Redesigning a minibinder against a DUF86 protein

The target, a DUF86 domain-containing protein from a Chloroflexota bacterium: MRLIRQKLVYLAERLEKLESFLVPSFEEYTKEPWRPAAVERMAQVVIDTIIGTNHILLRACNKPPAASSWDSFRRVRELGIINPELAKRFVKSYVGLRNRIVHLYEPLDDRRVFETVQKLVKDARGYLEEVAKFVESEEQSAEGGED

The starting binder, 94 residues long: MSFKFTKEDLEDAKKFVDKFVEIAEKHGKNPALSALYKLLQSFKKKDPKLYSKADEVFLDIVLDVMEDYEKNKKKIKKRLKKLNKLFQELAKKQ

Predicted complex (target, then binder):
């Protein structure tokens, strides 16, 4: 559980940075060309950190490695660590976003990225909260017999 | 106002760093970052692995500049020297 807590601290720091670069309008988002590039990279880091945390969670629960990033979210959901709707949104939206970001030769739709990252920030916070509750619950169980 | 890095700016790390600092301090952080980003983009299709390294250093510069330019200035200059070296390597692949 200690390694998972370290990942959650890192995720929280990266998420705060990502949020600090968001702006309320698409016009402002594209005004300076460096902003979409920075947001895309920070979004990639956030999503990759969450996927990495999924793999560590499975190992900590003595489960076999996930076959893919998509499988990691389904497996963590099956363990009851994150709610089904959150896992679904990561699989449907954010893993795909991450894959498009890392393909340097493919153009990205700035409006779609702008809109998706707004939702990602909220859902990544939800992930943080649910995994933190799981870690706390597991640590309390490990202290069993204390009166 | 639009700023551009020239071929001569790339050949000398000190000139490259000094030009970024001059733009940032005289004209603002956004024009400096935009000029640097335009240069980075010009190499996008050359060498994906080397470009990815340059893109990573560029993001680190953006984060340091936007967090606190004055506090991070020494770190920003160090990263600019590293980025200049990567740009020189990318330029050789043209």
């Amino acid at each position: 559980m200690r390694l998972i807590r370290q990942k959650l601290v890192y995720l929280a720091e990266r998420l705060e940075k990502l949020e600090s670069f968001l702006v309320p309008s698409f016009e402002e988002y594209t005004k300076e060309p460096w902003r979409p590039a920075a947001v895309e990279r920070m979004a990639q880091v956030v999503i990759d950190t969450i996927i990495g945390t999924n793999h560590i969670l499975l190992r900590a629960c003595n489960k076999p490695p996930a076959a893919s990033s998509w499988d990691s979210f389904r497996r963590v959901r099956e363990l009851g660590i994150i709610n089904p709707e959150l896992a679904k949104r990561f699989v449907k939206s954010y893993v795909g976003l991450r894959n498009r970001i890392v393909h340097l030769y493919e153009p990205l739709d700035d409006r779609r990225v702008f809109e998706t990252v707004q939702k990602l920030v909220k859902d990544a916070r939800g992930y943080l909260e649910e995994v933190a509750k799981f870690v706390e619950s597991e640590e309390q169980s490990a202290e069993g017999g204390e009166d | 106002m639009s700023f551009k890095f020239t071929k001569e700016d790339l050949e000398d790390a000190k000139k490259f760093v000094d030009k970024f600092v001059e733009i940032a301090e005289k004209h603002g952080k956004n024009p400096a970052l935009s000029a640097l980003y335009k240069l980075l983009q010009s190499f996008k299709k050359k060498d994906p692995k080397l470009y990815s390294k340059a893109d990573e250093v560029f993001l680190d510069i953006v984060l340091d500049v936007m967090e606190d330019y004055e506090k991070n200035k020494k770190k920003i200059k160090k990263r600019l020297k590293k980025l200049n070296k990567l740009f020189q390597e990318l330029a050789k692949k043209q």

The site centred on the target's Trp34, with Phe21, Ala38 and Met42 extending a nonpolar patch. Around it lay the charged Lys17, Glu32 and Arg41, and a loop bearing Leu104. The binder met this surface with helices 3 and 4. All structures and outcomes here were computed, not measured in experiments.

Trial 1. The predicted verdict on L59G+M66L was sharply reduced binding. In helix 4, Leu59 had packed against the target's Ala38 and Met42, and Met66 against Phe21 and Trp34. The variant could not be placed reliably. Glycine removes a side chain and loosens helices, a plausible cause, though the shorter leucine may share the blame.

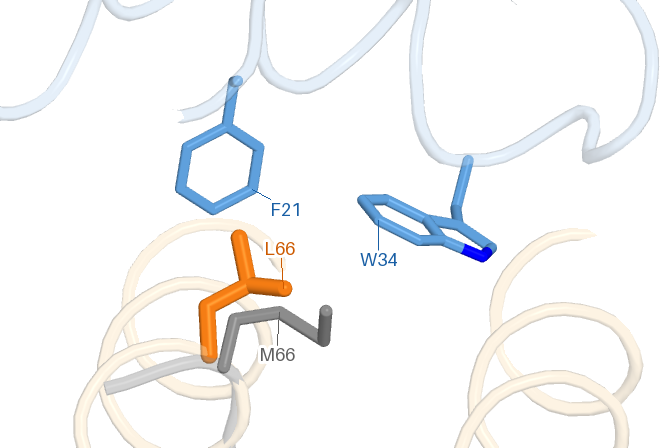
M66L laid onto the earlier pose beside Phe21 and Trp34, with the old side chain gray, the new one orange and target residues blue. In every panel, a dashed line is a polar contact in that particular model; some don't hold up in repeat predictions, and the text doesn't count them.

Trial 2. Carrying P48W, the binder was predicted to bind like the current lead, still the starting design. Neither residue at this helix 4 position made steady contact with the target.

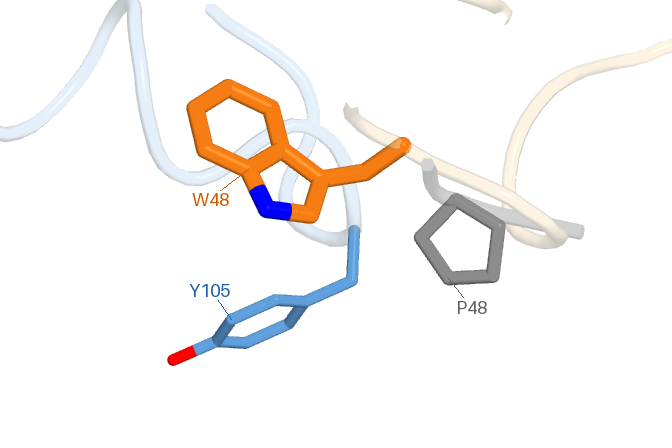
P48W, with the target's Tyr105.

Trial 3. The binder bearing N30W badly underperformed the current lead in predicted binding. Asn30, in helix 3, had nestled against the target's Glu32 and Trp34, hydrogen bonding to the latter. Tryptophan left the pose uncertain, perhaps because its bulky ring could not reproduce that close polar fit.

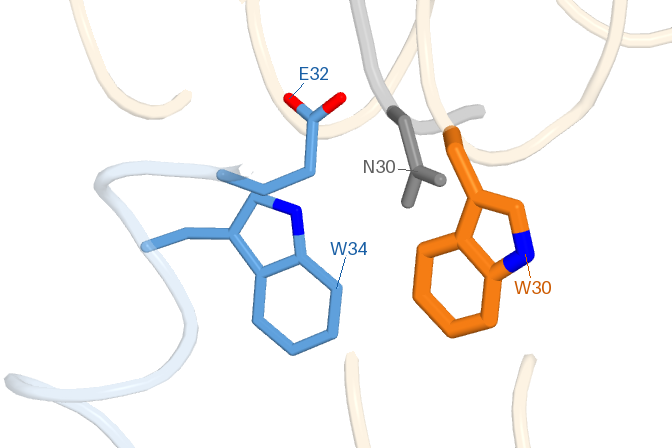
N30W, with the target's Glu32 and Trp34.

Trial 4. The predicted verdict on L33F+K45P+S52D+E67Q was reduced binding. Leu33 had rested on the target's Trp34, Lys45 had grazed Tyr105, and Glu67 had formed a salt bridge with Lys17, while Ser52 had no steady partner. No dependable pose emerged. Proline may have disturbed helix 3, but no substitution can be singled out.

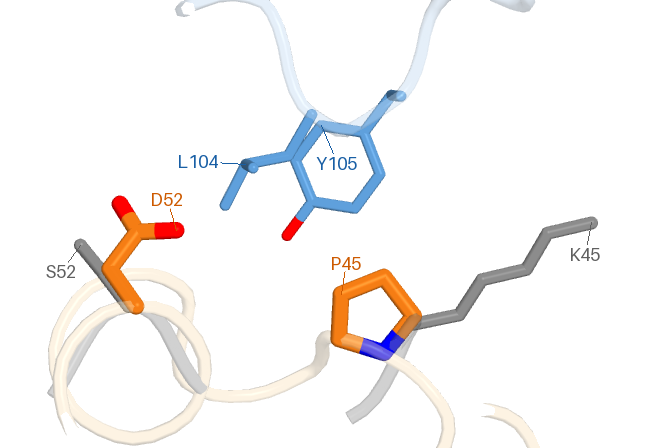
K45P+S52D laid onto the earlier pose, with the target's Leu104 and Tyr105.

Trial 5. Carrying S34N, the binder was predicted to bind far better and became the current lead. Ser34, in helix 3, had hydrogen bonded to the target's Glu32. Asparagine kept that bond, packed against Pro33 and added a hydrogen bond to the backbone of Trp34. Its amide, which both donates and accepts hydrogen bonds, apparently bridged partners that serine could not span.

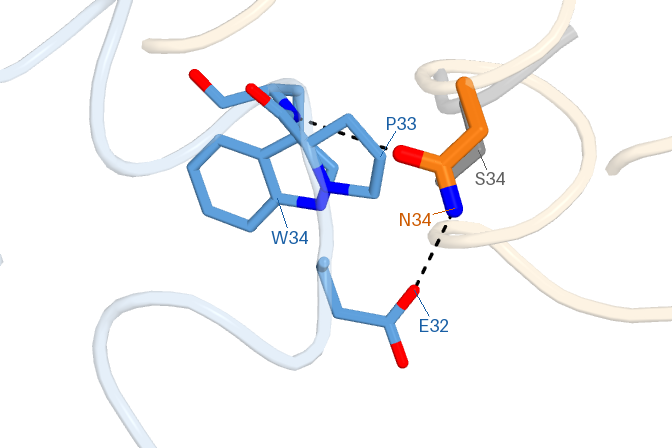
S34N, with the target's Glu32, Pro33 and Trp34.

Trial 6. The binder bearing K45R+D55E underperformed the current lead in predicted binding. Glu55 preserved Asp55's salt bridge to the target's Arg41, and position 45 shifted its faint touch from Tyr105 to Leu104. Elsewhere, Phe58 picked up contact with Trp34, but Asn34 lost its bond to the Trp34 backbone, Leu59 left Met42 and Met66 left Phe21. The longer side chains may have nudged the binder out of place.

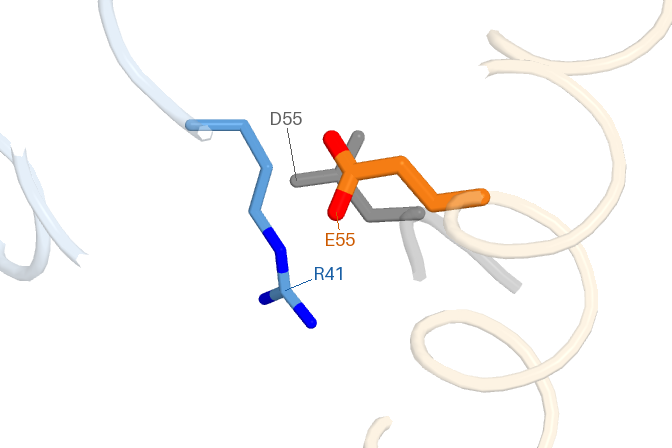
D55E, with the target's Arg41.

Trial 7. The predicted verdict on Y37H+E56A was improved binding, and this variant became the current lead. In helix 3, histidine retained tyrosine's packing against the target's Pro33 and Trp34 but gave up Ala37. In helix 4, Ala56 brushed Arg41, where Glu56 had made no steady contact. These contacts explain neither the gain nor which substitution supplied it.

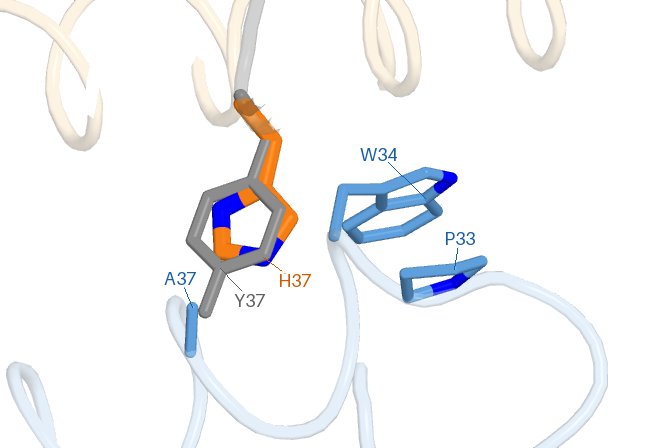
Y37H, with the target's Pro33, Trp34 and Ala37.

Trial 8. Carrying E67Y, the binder was predicted to bind worse than the current lead. Glu67 no longer held its early salt bridge, and tyrosine found no partner either. The binder's Tyr51 did lose contact with the target's Leu104, suggesting an indirect effect.

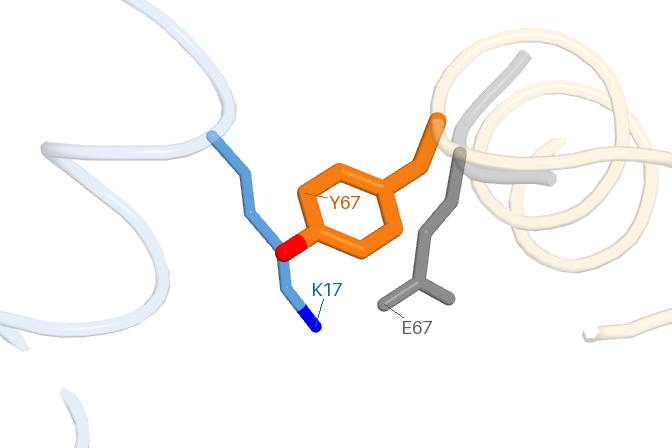
E67Y, with the target's Lys17.

Trial 9. The binder bearing K46Y underperformed the current lead in predicted binding. Lys46, in helix 3, had only skimmed the target's Tyr105, and tyrosine made no lasting contact. So small a difference leaves the decline largely unexplained.

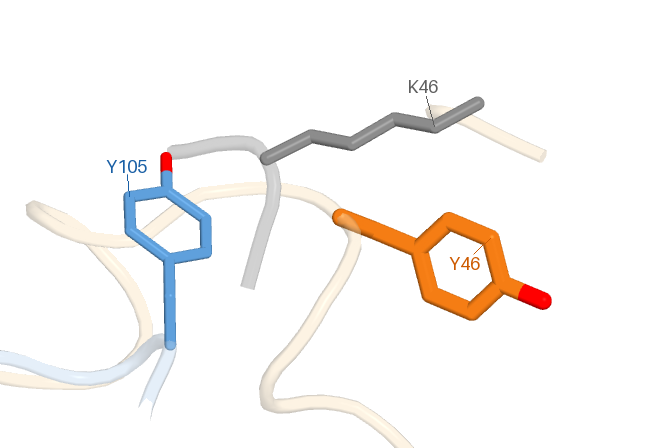
K46Y, with the target's Tyr105.

Trial 10. The predicted verdict on K45M+K46R+F58L+E67R was greatly reduced binding. Lys45 had by now formed a backbone hydrogen bond with the target's Tyr105 and packed against it; methionine kept only the packing. Positions 46 and 58 lost light contacts with Tyr105 and Trp34, respectively. Arg67 came just within reach of Lys17, bringing like charges together. Several small costs may have added up.

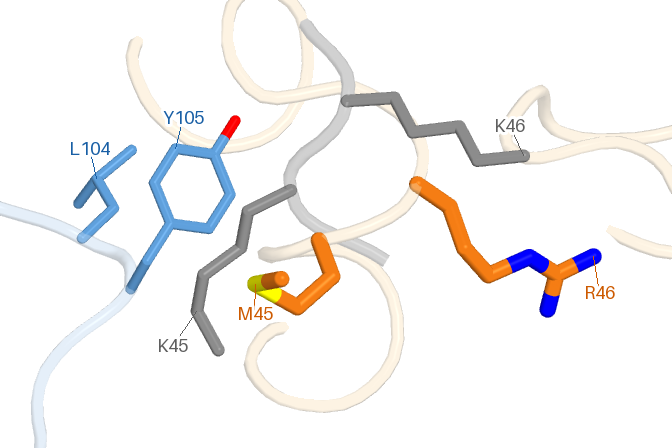
K45M+K46R, with the target's Leu104 and Tyr105.

Trial 11. Carrying K93L, the binder was predicted to bind much like the current lead, which stayed. At this helix 5 position, neither residue engaged the target.

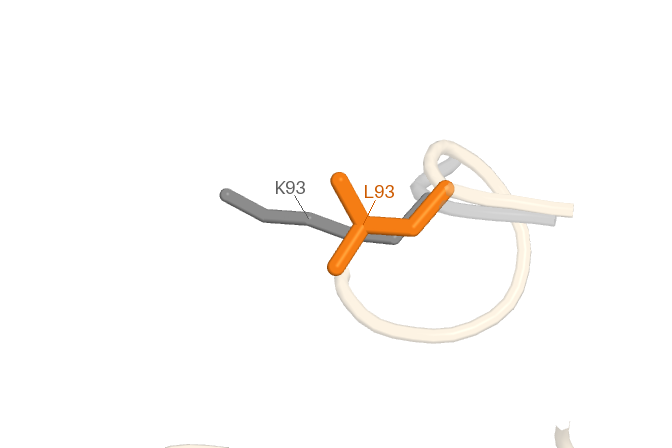
K93L, with no target residue close enough to draw.

Trial 12. The binder bearing K14E+S52D+D55S+F87Y outperformed the current lead in predicted binding and replaced it. Ser52 and Asp55 had been only grazing the target's Arg41. Now Asp52 made a salt bridge and a backbone hydrogen bond with it, and Ser55 packed against it. Phe58 gained packing on Trp34 and Ala37, and Val62 on Ala38, although Lys45 lost its packing on Tyr105. Positions 14 and 87 stayed out of contact. Moving the negative charge along helix 4 plausibly suited the arginine, but that change was never isolated, and S52D had also been in the losing variant of trial 4.

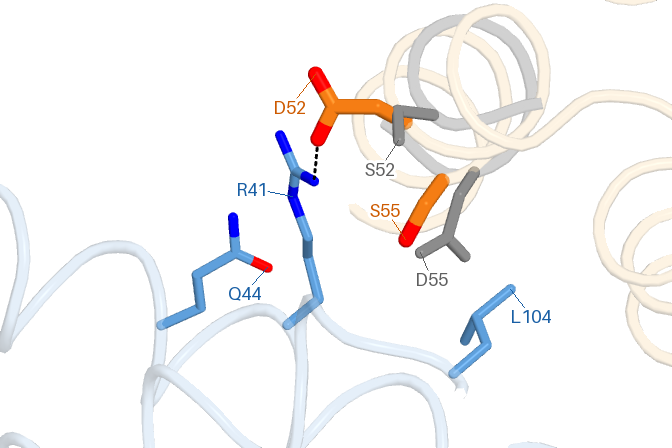
S52D+D55S, with the target's Arg41, Gln44 and Leu104.

Trial 13. The predicted verdict on L33F+K44Q+D52V+A56F was much weaker binding. The pose shifted, and all four positions lost their target partners: Trp34 for position 33, Leu104 for 44, and Arg41 for 52 and 56. Val62 also left Ala38. Valine cannot form a salt bridge, and two added rings may have crowded the interface.

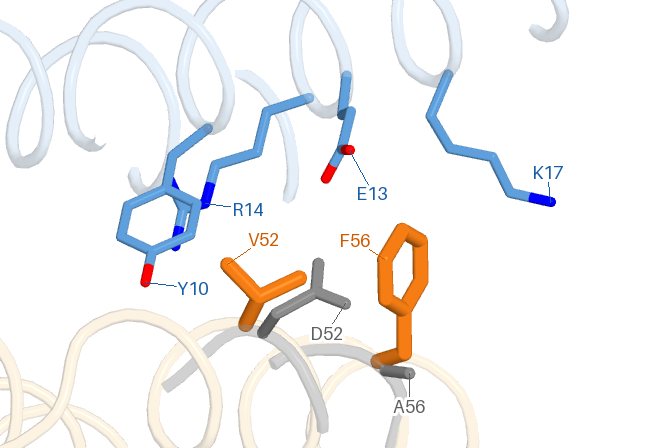
D52V+A56F, with the old binder laid onto the new pose, beside the target's Tyr10, Glu13, Arg14 and Lys17.

Trial 14. Carrying N30I+N34Q+A56G+L59V, the binder was predicted to bind far worse than the current lead. Ile30 packed against the target's Glu32 and Trp34 but lacked Asn30's hydrogen bond. Gln34, one carbon longer than asparagine, kept only the bond to Glu32. Gly56 and Val59 retained their predecessors' partners, yet Phe58 left Ala37 and Val62 left Ala38. The missing hydrogen bonds are likely suspects, though glycine and valine also favor helices less than the residues they replaced.

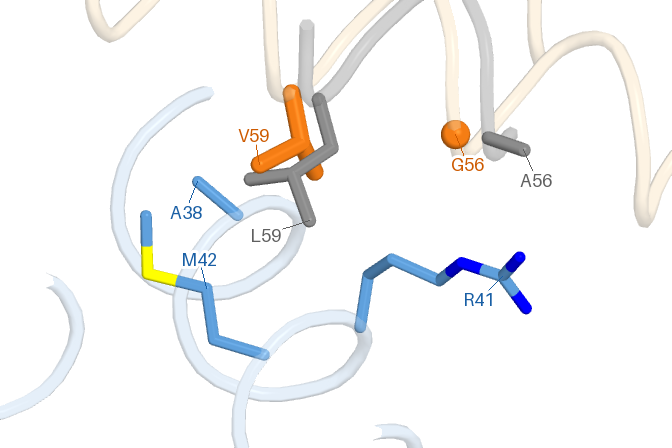
L59V+A56G, with the target's Ala38, Arg41 and Met42.

Trial 15. The binder bearing M1G+V17A+E25D+K92A performed like the current lead in predicted binding and was not kept. These positions, at the N-terminus and in helices 2 and 5, had no steady target contact before or after.

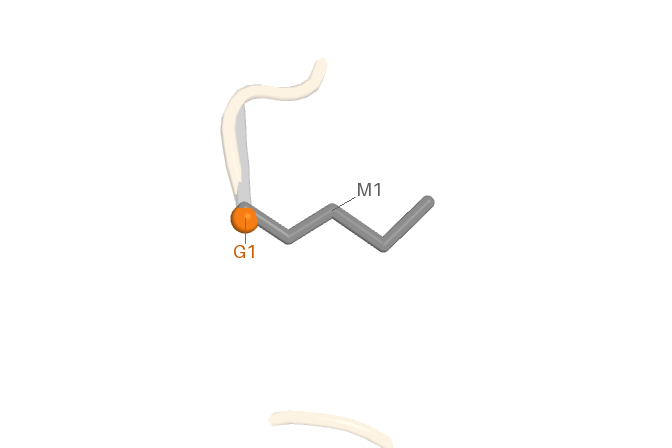
M1G, with no target residue close enough to draw.

Trial 16. The predicted verdict on N34K+K44Y was a steep loss of binding. Asn34 had engaged the target's Glu32, Pro33 and Trp34, and Lys44 had leaned on Leu104. The variant had no trustworthy pose. Lysine could pair with Glu32 in principle, but it is long and cannot accept hydrogen bonds; Tyr44 may also have contributed.

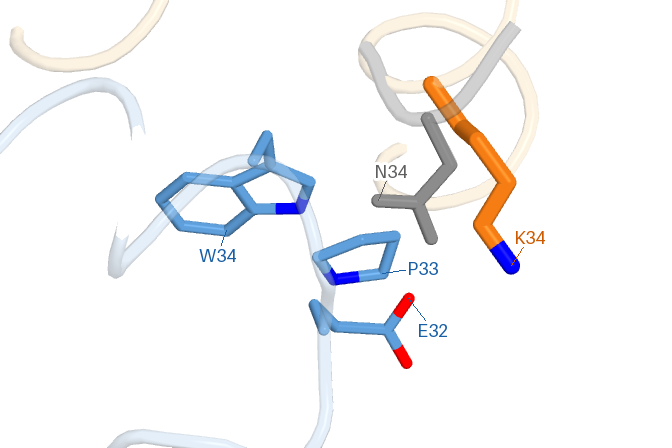
N34K, with the target's Glu32, Pro33 and Trp34.

Trial 17. Carrying V62W+L63W, the binder was predicted to bind far worse than the current lead. Both helix 4 positions kept their partners, including the target's Phe21, while Trp62 added Ala37 and Trp63 added Ser20. However, Phe58 lost its packing on Trp34 and Ala37. The large rings probably displaced a good fit.

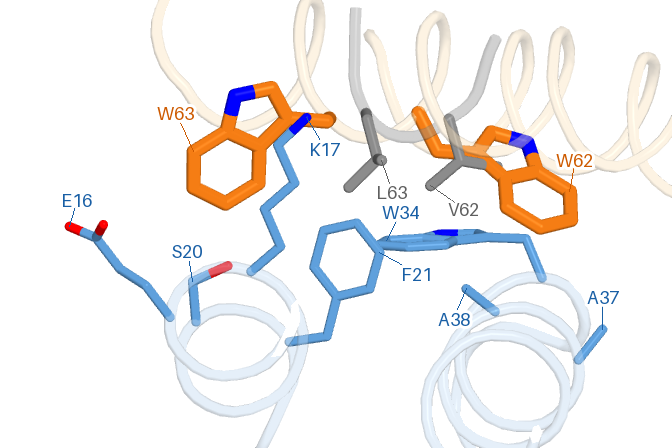
V62W+L63W, with target residues including Lys17, Ser20, Phe21, Trp34 and Ala37.

The best design came from trial 12 and combined K14E+S34N+Y37H+S52D+D55S+E56A+F87Y. Its interface was modelled with confidence, and its predicted binding was far better than the starting binder's.

Its sequence: MSFKFTKEDLEDAEKFVDKFVEIAEKHGKNPALNALHKLLQSFKKKDPKLYDKASAVFLDIVLDVMEDYEKNKKKIKKRLKKLNKLYQELAKKQ

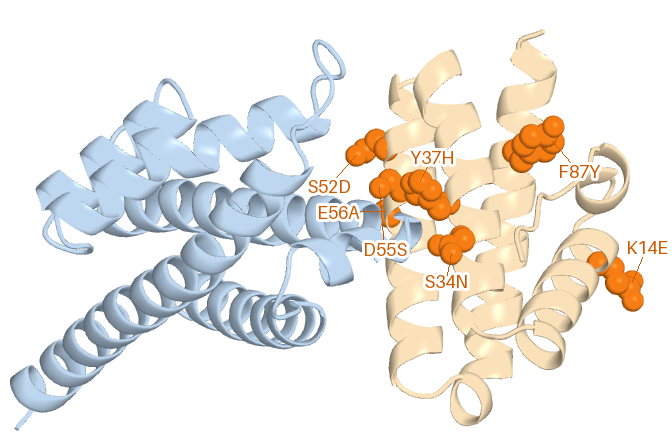
The final complex, with the target pale blue, the binder pale orange and side chains that differ from the start as orange spheres.

Against this target, the predictions favor compact polar side chains beside Glu32, Pro33 and Trp34: asparagine at binder positions 30 and, most clearly, 34. Leu33 and His37 complete the packing there. Along helix 4, they favor the nonpolar Phe58, Leu59, Val62 and Met66 over the target's Phe21, Trp34, Ala38 and Met42, with Leu63 against Lys17 and Phe21. At the edges, the preferred arrangement sets an acidic Asp52 and a small Ser55 against Arg41, and Lys44 against Leu104, though none was tested alone. They discourage bulkier residues at 30, 33, 62 and 63, longer ones at 34, and glycine or proline within the contacting helices, with most of that evidence coming from combined substitutions.